Client: At the centre of this site on Immunity protein 53 is a glutamate, set on a strand with tryptophans nearby.

The target sequence is: MTTEFWIEKGWGESVDNATIEDTNVAIEEIIKISKEHGTFWVGHNDKEYVLEIHKDLDLFLIYGENQDKKIQTKFVNWDECRHFLEMYFSKDFLGLKEQIKLKAFSNS

The starting minibinder, 68 residues long, is: MSEFEKFLKLAKEIAEEENKEEFLALLKSKAIEHQAGFHVSRYGATSPEEIKEVMIEFFERQLKRRKQ

Predicted starting complex, target first:
């Protein structure tokens, strides 16, 4: 199956033509690996937005023409992470940006 | 020199050696620079030759993605 999405993993093989189910696999893997390598990224072939997800539950949305802009929040469990990923795979980048900013503000 | 600066220098050297100007265009992306840094995280477990192969494979993968 061909998709527009990809996954890069700090601990293992990348995934081309990624689906939301491939992110479930990545989450199961990141739970088991050391924190030192515990980051994966989800991206799109044509869109600038990249989600960066950390084992310690930090989440970053990277964007901008040179992908040099970044917003950040912390999620409380992996189900919340899956919710952000569902928004990403739905290409709801404005909703993602808004939700990340609102959550970060509430935590400050 | 920071680890990031060392990595960026290595990436530029690879682009020149492989005659791959497209790799230099990839390095305009801060996301690609950051991801490439994580691939270097294997440095203590891999040889310089393996690190070079991993970086070339990563850049080629990024180029393929952009052409789809």
């Amino acid at each position: 199956m061909t998709t527009e999405f990809w996954i890069e993993k700090g601990w293992g093989e990348s995934v081309d033509n990624a689906t939301i189910e491939d992110t479930n696999v990545a989450i199961e893997e990141i739970i088991k690996i050391s924190k030192e390598h515990g980051t994966f990224w989800v991206g799109h072939n044509d869109k600038e937005y990249v989600l960066e997800i950390h084992k310690d539950l930090d989440l970053f949305l990277i964007y901008g023409e040179n992908q040099d802009k970044k917003i950040q929040t912390k999620f409380v469990n992996w189900d919340e992470c899956r919710h952000f990923l569902e928004m990403y795979f739905s290409k709801d980048f404005l909703g993602l940006k808004e939700q990340i900013k609102l959550k970060a503000f509430s935590n400050s | 020199m920071s680890e990031f600066e060392k990595f960026l220098k290595l990436a530029k050297e690879i682009a020149e050696e492989e005659n791959k100007e497209e790799f230099l265009a990839l390095l305009k992306s801060k996301a690609i620079e950051h991801q490439a840094g994580f691939h270097v995280s294997r440095y203590g477990a891999t040889s310089p030759e393996e690190i070079k192969e991993v970086m070339i494979e990563f850049f080629e993968r990024q180029l393929k993605r952009r052409k789809q």

How do they meet?

Consultant: Every structure and binding outcome here is a computed prediction, with no experimental measurement behind it. That glutamate is target E8. The binder's helix 3 reaches it through Q35 and H39, and helix 4 through F58, R61 and R65. Helix 3 also lies against target W41, E52 and I62, with its beginning beside the target loop from N66 to D68.

Client: Each trial changes the best binder so far, the baseline. What does R61L/R65P do to the starting design?

Consultant: It gives a large predicted loss. In helix 4, R61 forms a salt bridge with target E8 and a hydrogen bond with target S14, while R65 pairs with target E8 and D16 and rests on target W6. The variant has no reliable placement. Removing positive charge probably hurts, and proline may also distort the helix.

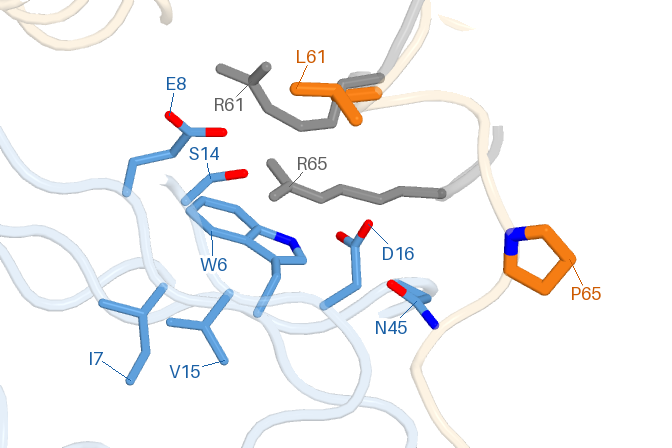
R61L/R65P near target W6, E8, S14 and D16, with old side chains gray, new ones orange and target residues blue. In every panel, a dashed line is a polar contact in that particular model; a bond that most other predictions lack is treated as absent in the text.

Client: What about A31M/R61H?

Consultant: The pair is computed to be strongly unfavorable. Binder A31, early in helix 3, sits against target I62 and Q67, where methionine would need more room. Histidine is shorter than arginine and mostly neutral, so it may fail to pair with target E8. The new contacts are too uncertain to check either idea.

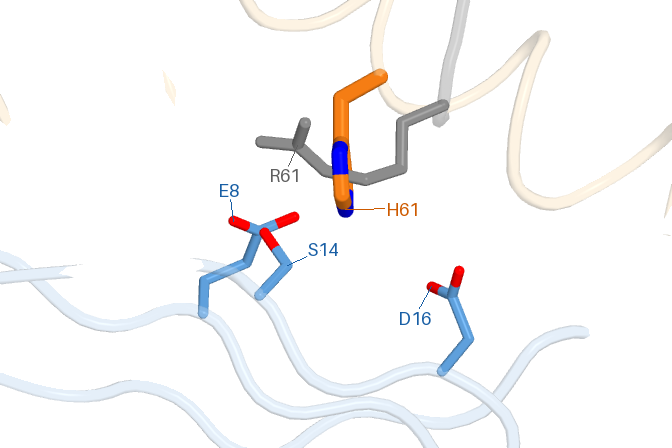
R61H with target E8, S14 and D16.

Client: How does F38I/Q62E fare?

Consultant: A large loss is predicted. Binder F38 lies against target T39 and W41, and binder Q62 just grazes target E8. No dependable arrangement emerges for the variant, but a glutamate at 62 could repel that target acid, while isoleucine may fit the tryptophan less well.

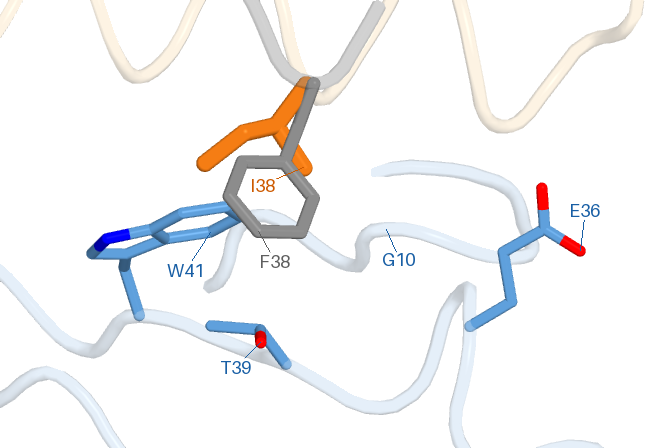
F38I with target G10, E36, T39 and W41.

Client: And K28L/A31L?

Consultant: That is a predicted loss. K28, in helix 2, only brushes target N66, whereas A31 nestles against target I62 and Q67. Where the leucines settle is unclear. Leucine may be the wrong shape at 31, though losing the lysine could also matter.

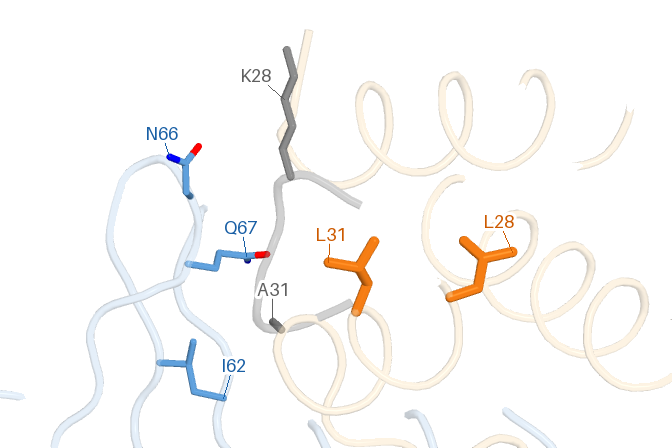
K28L/A31L with target I62, N66 and Q67.

Client: What happens with R61Y/R65Y?

Consultant: The predicted loss is large. Tyrosines could in principle stack on target W6 or hydrogen bond to target S14, but they cannot reproduce the arginines' salt bridges to target E8 and D16. The variant's position is unresolved, and my inference is that this patch needs charge more than aromatic bulk.

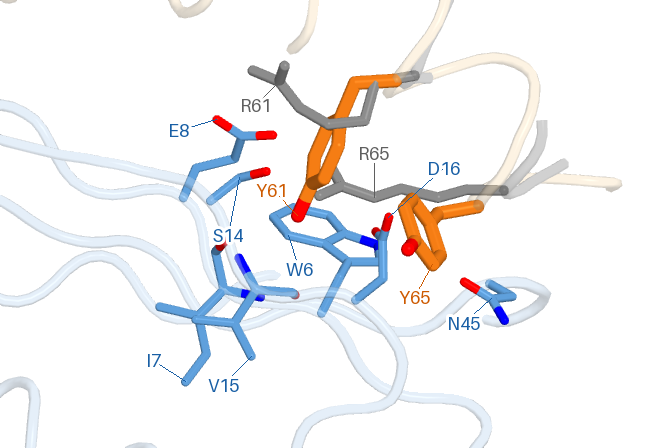
R61Y/R65Y beside target W6, E8, S14 and D16.

Client: What comes of S29D/H34T?

Consultant: It is computed to be unfavorable. S29, in the loop before helix 3, hydrogen bonds to target Q67, and binder H34 does so to target E52. The replacements cannot be placed with confidence. Threonine may be too short to reach, and aspartate adds negative charge near an already acidic surface.

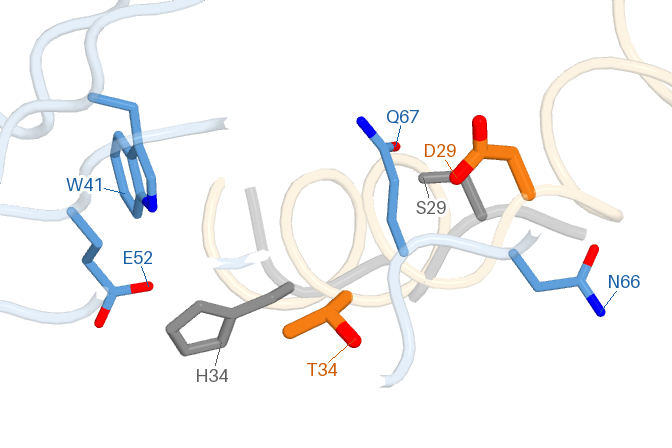
S29D/H34T with target W41, E52, N66 and Q67.

Client: How about A31I/R61Y?

Consultant: This brings a large predicted loss. Isoleucine enlarges the side chain facing target I62 and Q67, and tyrosine removes the charge that pairs R61 with target E8. Without a trustworthy pose I cannot separate them, although the result resembles the other R61 replacements.

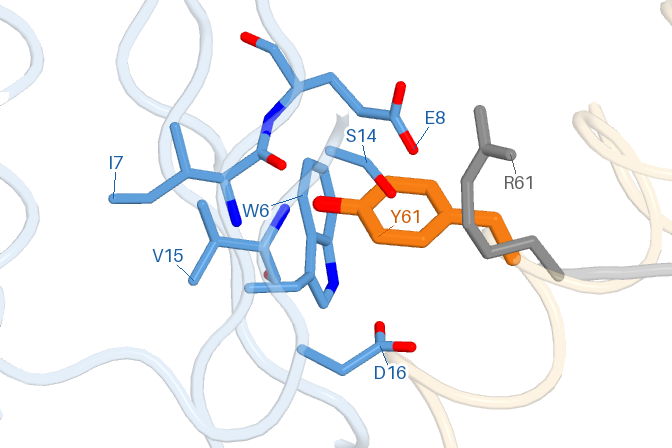
R61Y near target W6, E8, S14 and D16.

Client: What is the result of K30E/F58W?

Consultant: Strongly unfavorable, by the prediction. K30 begins helix 3, leaning on target D68 and sharing a backbone hydrogen bond with target N66. Binder F58 touches target E8. The variant's contacts are uncertain, but glutamate could repel target D68, and tryptophan could crowd the centre of the site.

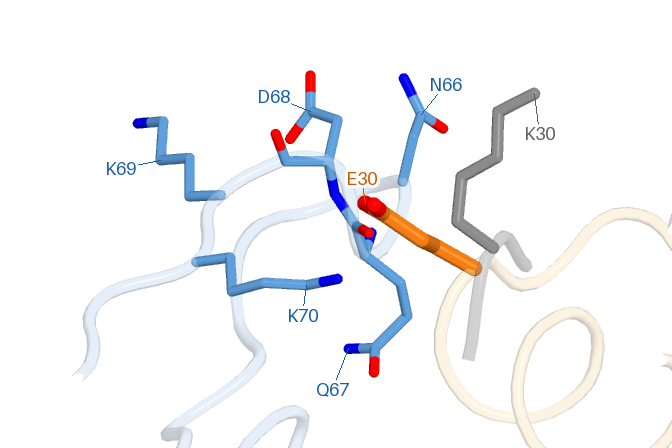
K30E with target N66, Q67, D68 and K70.

Client: And S29T/R65H/R66K?

Consultant: Together they produce a large predicted loss, so the starting design remains the baseline. S29T and R66K are conservative changes, at residues that respectively bond to target Q67 and skim target N45. No clear pose results, but I suspect R65H most, since histidine is poorly equipped to bridge target E8 and D16.

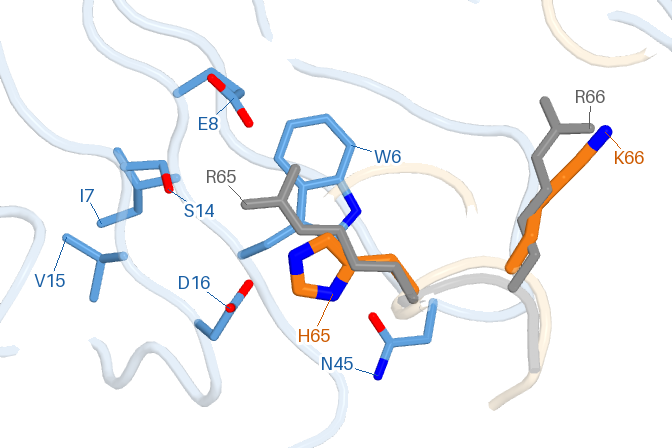
R65H/R66K with target W6, E8, D16 and N45.

Client: What does H34R/Q35M/F38A do?

Consultant: It yields a large predicted gain and becomes the baseline. All of these lie in helix 3. R34 turns the hydrogen bond with target E52 into a salt bridge, though it comes close to the positive target K70. M35 keeps glutamine's contacts with target E8 and W41 and adds target W6, while A38 still touches target W41 but gives up target T39. Binder K30 also gains contact with target Q67. Charge pairing and a flexible, nonpolar methionine between tryptophans plausibly help, but no single change can be credited.

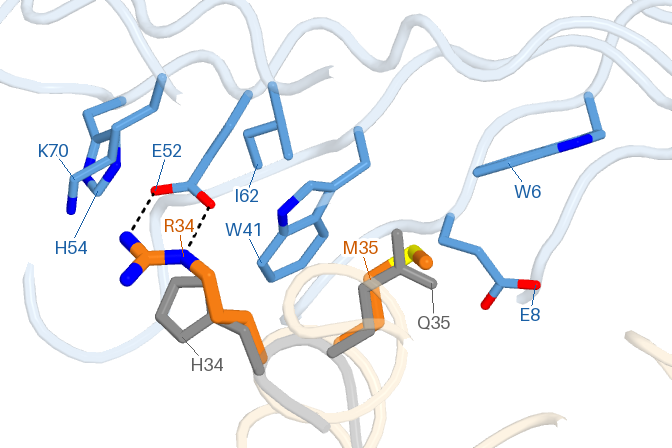
H34R/Q35M with target W6, E8, W41, E52 and K70.

Client: From there, how does R42K/R65T fare?

Consultant: It is computed to be highly unfavorable. R42, in helix 3, lies against target W11 and H37. Lysine keeps the charge but lacks the flat guanidinium group that suits aromatic rings, and threonine cannot supply R65's salt bridges. Either could be responsible, as the variant finds no convincing placement.

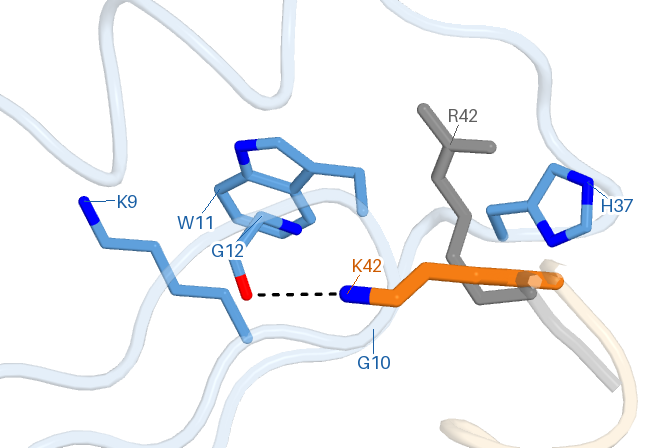
R42K with target G10, W11, G12 and H37.

Client: What about A31V/Y43M?

Consultant: A gain is predicted, and both changes carry forward. V31 retains alanine's contacts with target I62 and Q67 and reaches target V50, which suggests better filling of a small hydrophobic patch. Position 43 has no persistent target contact before or after. Elsewhere, binder R42 gains a hydrogen bond to the backbone of target G12, and binder R34 is no longer close to target K70. Binder K30 loses its contact with target Q67, and binder H39 its bond to target E8.

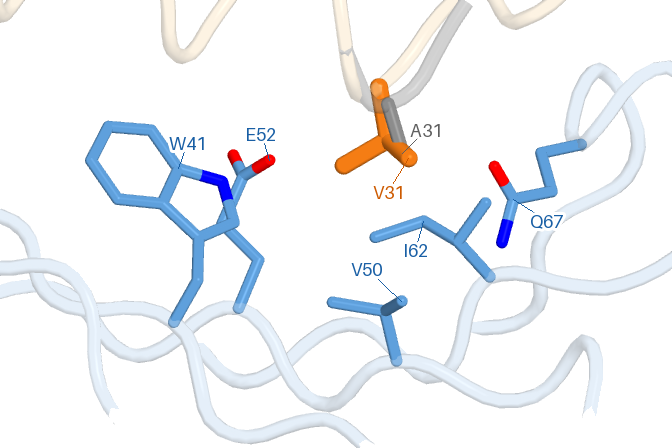
A31V with target V50, I62 and Q67.

Client: What follows from K30P/G37L?

Consultant: The pair is computed to be favorable, making it the new baseline. P30 stays against target D68 but loses lysine's backbone hydrogen bond with target N66. Neither glycine nor leucine at 37 steadily touches the target, so the contacts do not explain the gain. Helix 3 may be more stable, since proline often suits a helix's start and leucine suits its middle better than glycine.

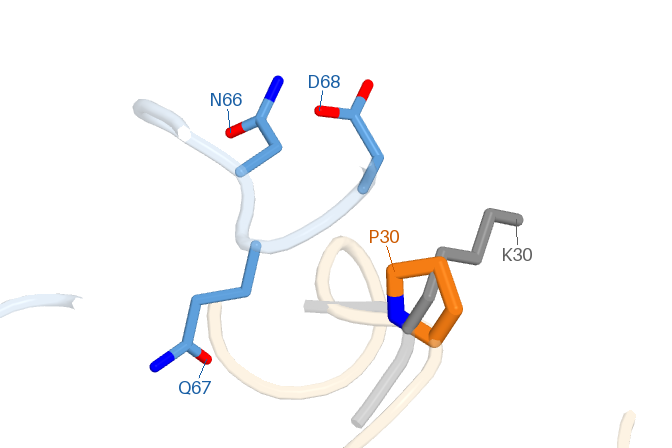
K30P with target N66, Q67 and D68.

Client: And S29T/P30D?

Consultant: This one is a predicted loss. T29 still touches target Q67 but lacks serine's hydrogen bond to it. D30 leaves target D68, perhaps through repulsion, and only grazes target K70. Binder V31 also loses target V50, although binder H39 regains its bond to target E8.

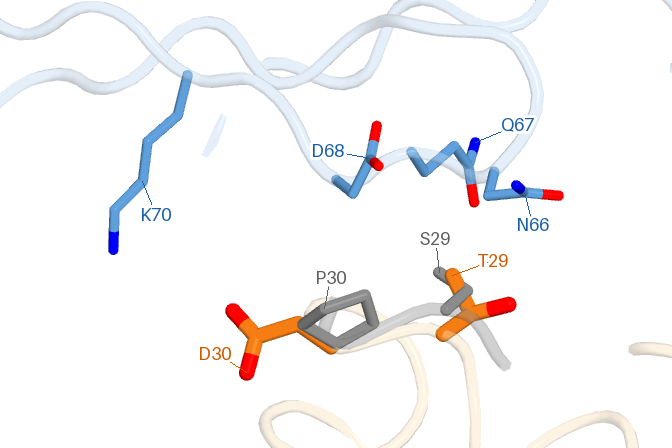
S29T/P30D with target N66, Q67, D68 and K70.

Client: How does R42L/R65A turn out?

Consultant: The prediction is a large loss. In the baseline, R42 rests on target W11, while R65 lies against target W6 and E8, pairs with target E8 and D16, and hydrogen bonds to target S14. The variant cannot be reliably positioned, plausibly because nonpolar replacements cannot sustain that polar network.

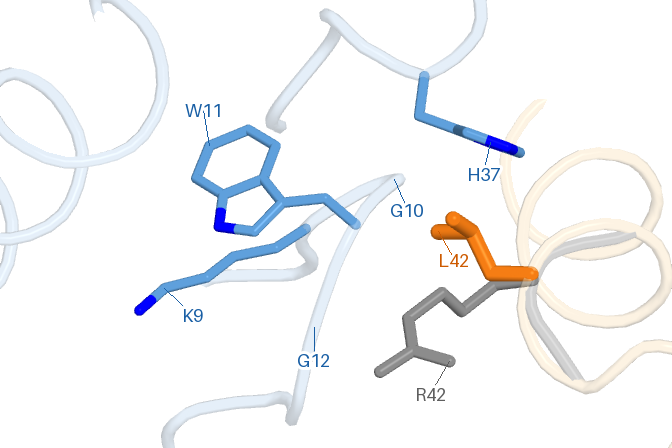
R42L beside target G10, W11, G12 and H37.

Client: What happens with V31I/R61Q?

Consultant: It is computed to be strongly unfavorable. I31 keeps target I62 and Q67 but trades target V50 for W41. Q61 preserves the hydrogen bond to target S14, yet loses the packing there and the salt bridge to target E8. Hydrogen bonding alone seems insufficient at 61, though the altered fit at 31 may share the blame.

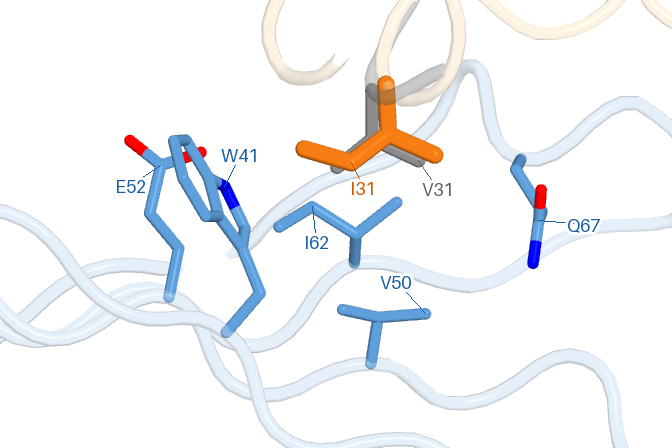
V31I with target W41, V50, I62 and Q67.

Client: What about L8V/S41R?

Consultant: It gives a predicted gain and is kept. Binder position 8, in helix 1, has no lasting target contact with either side chain. At 41, in helix 3, arginine merely brushes target H37, as serine does. The contacts leave this gain unexplained.

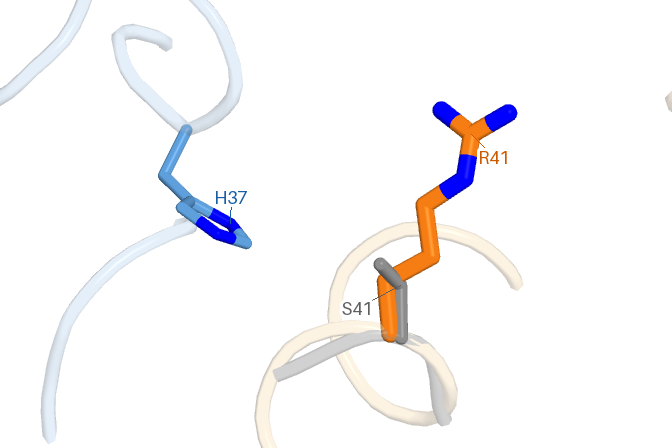
S41R with target H37.

Client: Which design is best overall?

Consultant: The one carrying L8V/K30P/A31V/H34R/Q35M/G37L/F38A/S41R/Y43M, a large predicted gain over the start, with a confidently modelled interface.

Its sequence is: MSEFEKFVKLAKEIAEEENKEEFLALLKSPVIERMALAHVRRMGATSPEEIKEVMIEFFERQLKRRKQ

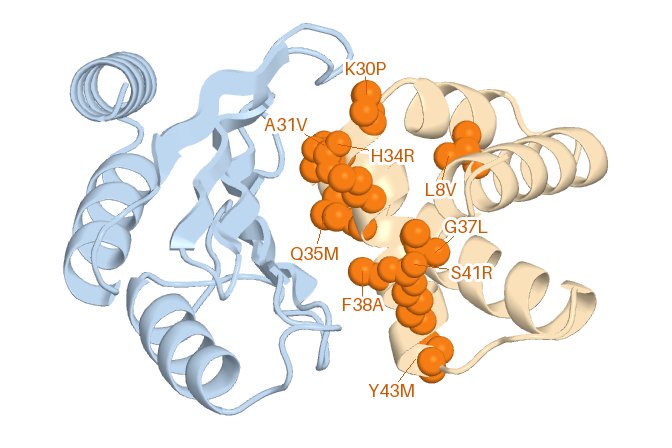
The whole final complex, with the target pale blue, the binder pale orange and side chains that differ from the start as orange spheres.

Client: So what does this target want from a binder?

Consultant: The predictions favor arginines facing its acids: binder R61 and R65 at target E8, with R65 also reaching target D16, and binder R34 at target E52. Binder Q62 adds a hydrogen bond to target E8, and binder R42 lies along the target loop around W11.

Along helix 3, they favor nonpolar side chains of fitting size: valine at 31 against target V50 and I62, methionine at 35 against target W6 and W41, and alanine at 38 against target W41. At the edge, serine at 29 bonds to target Q67 and proline at 30 rests on target D68.

They argue against replacing R61 or R65, which always accompanies a large predicted loss. Replacing R42, placing acids at 29, 30 or 62, or going larger than valine at 31 also looks unfavorable. Because every trial combines changes, each of these single-position preferences is an inference.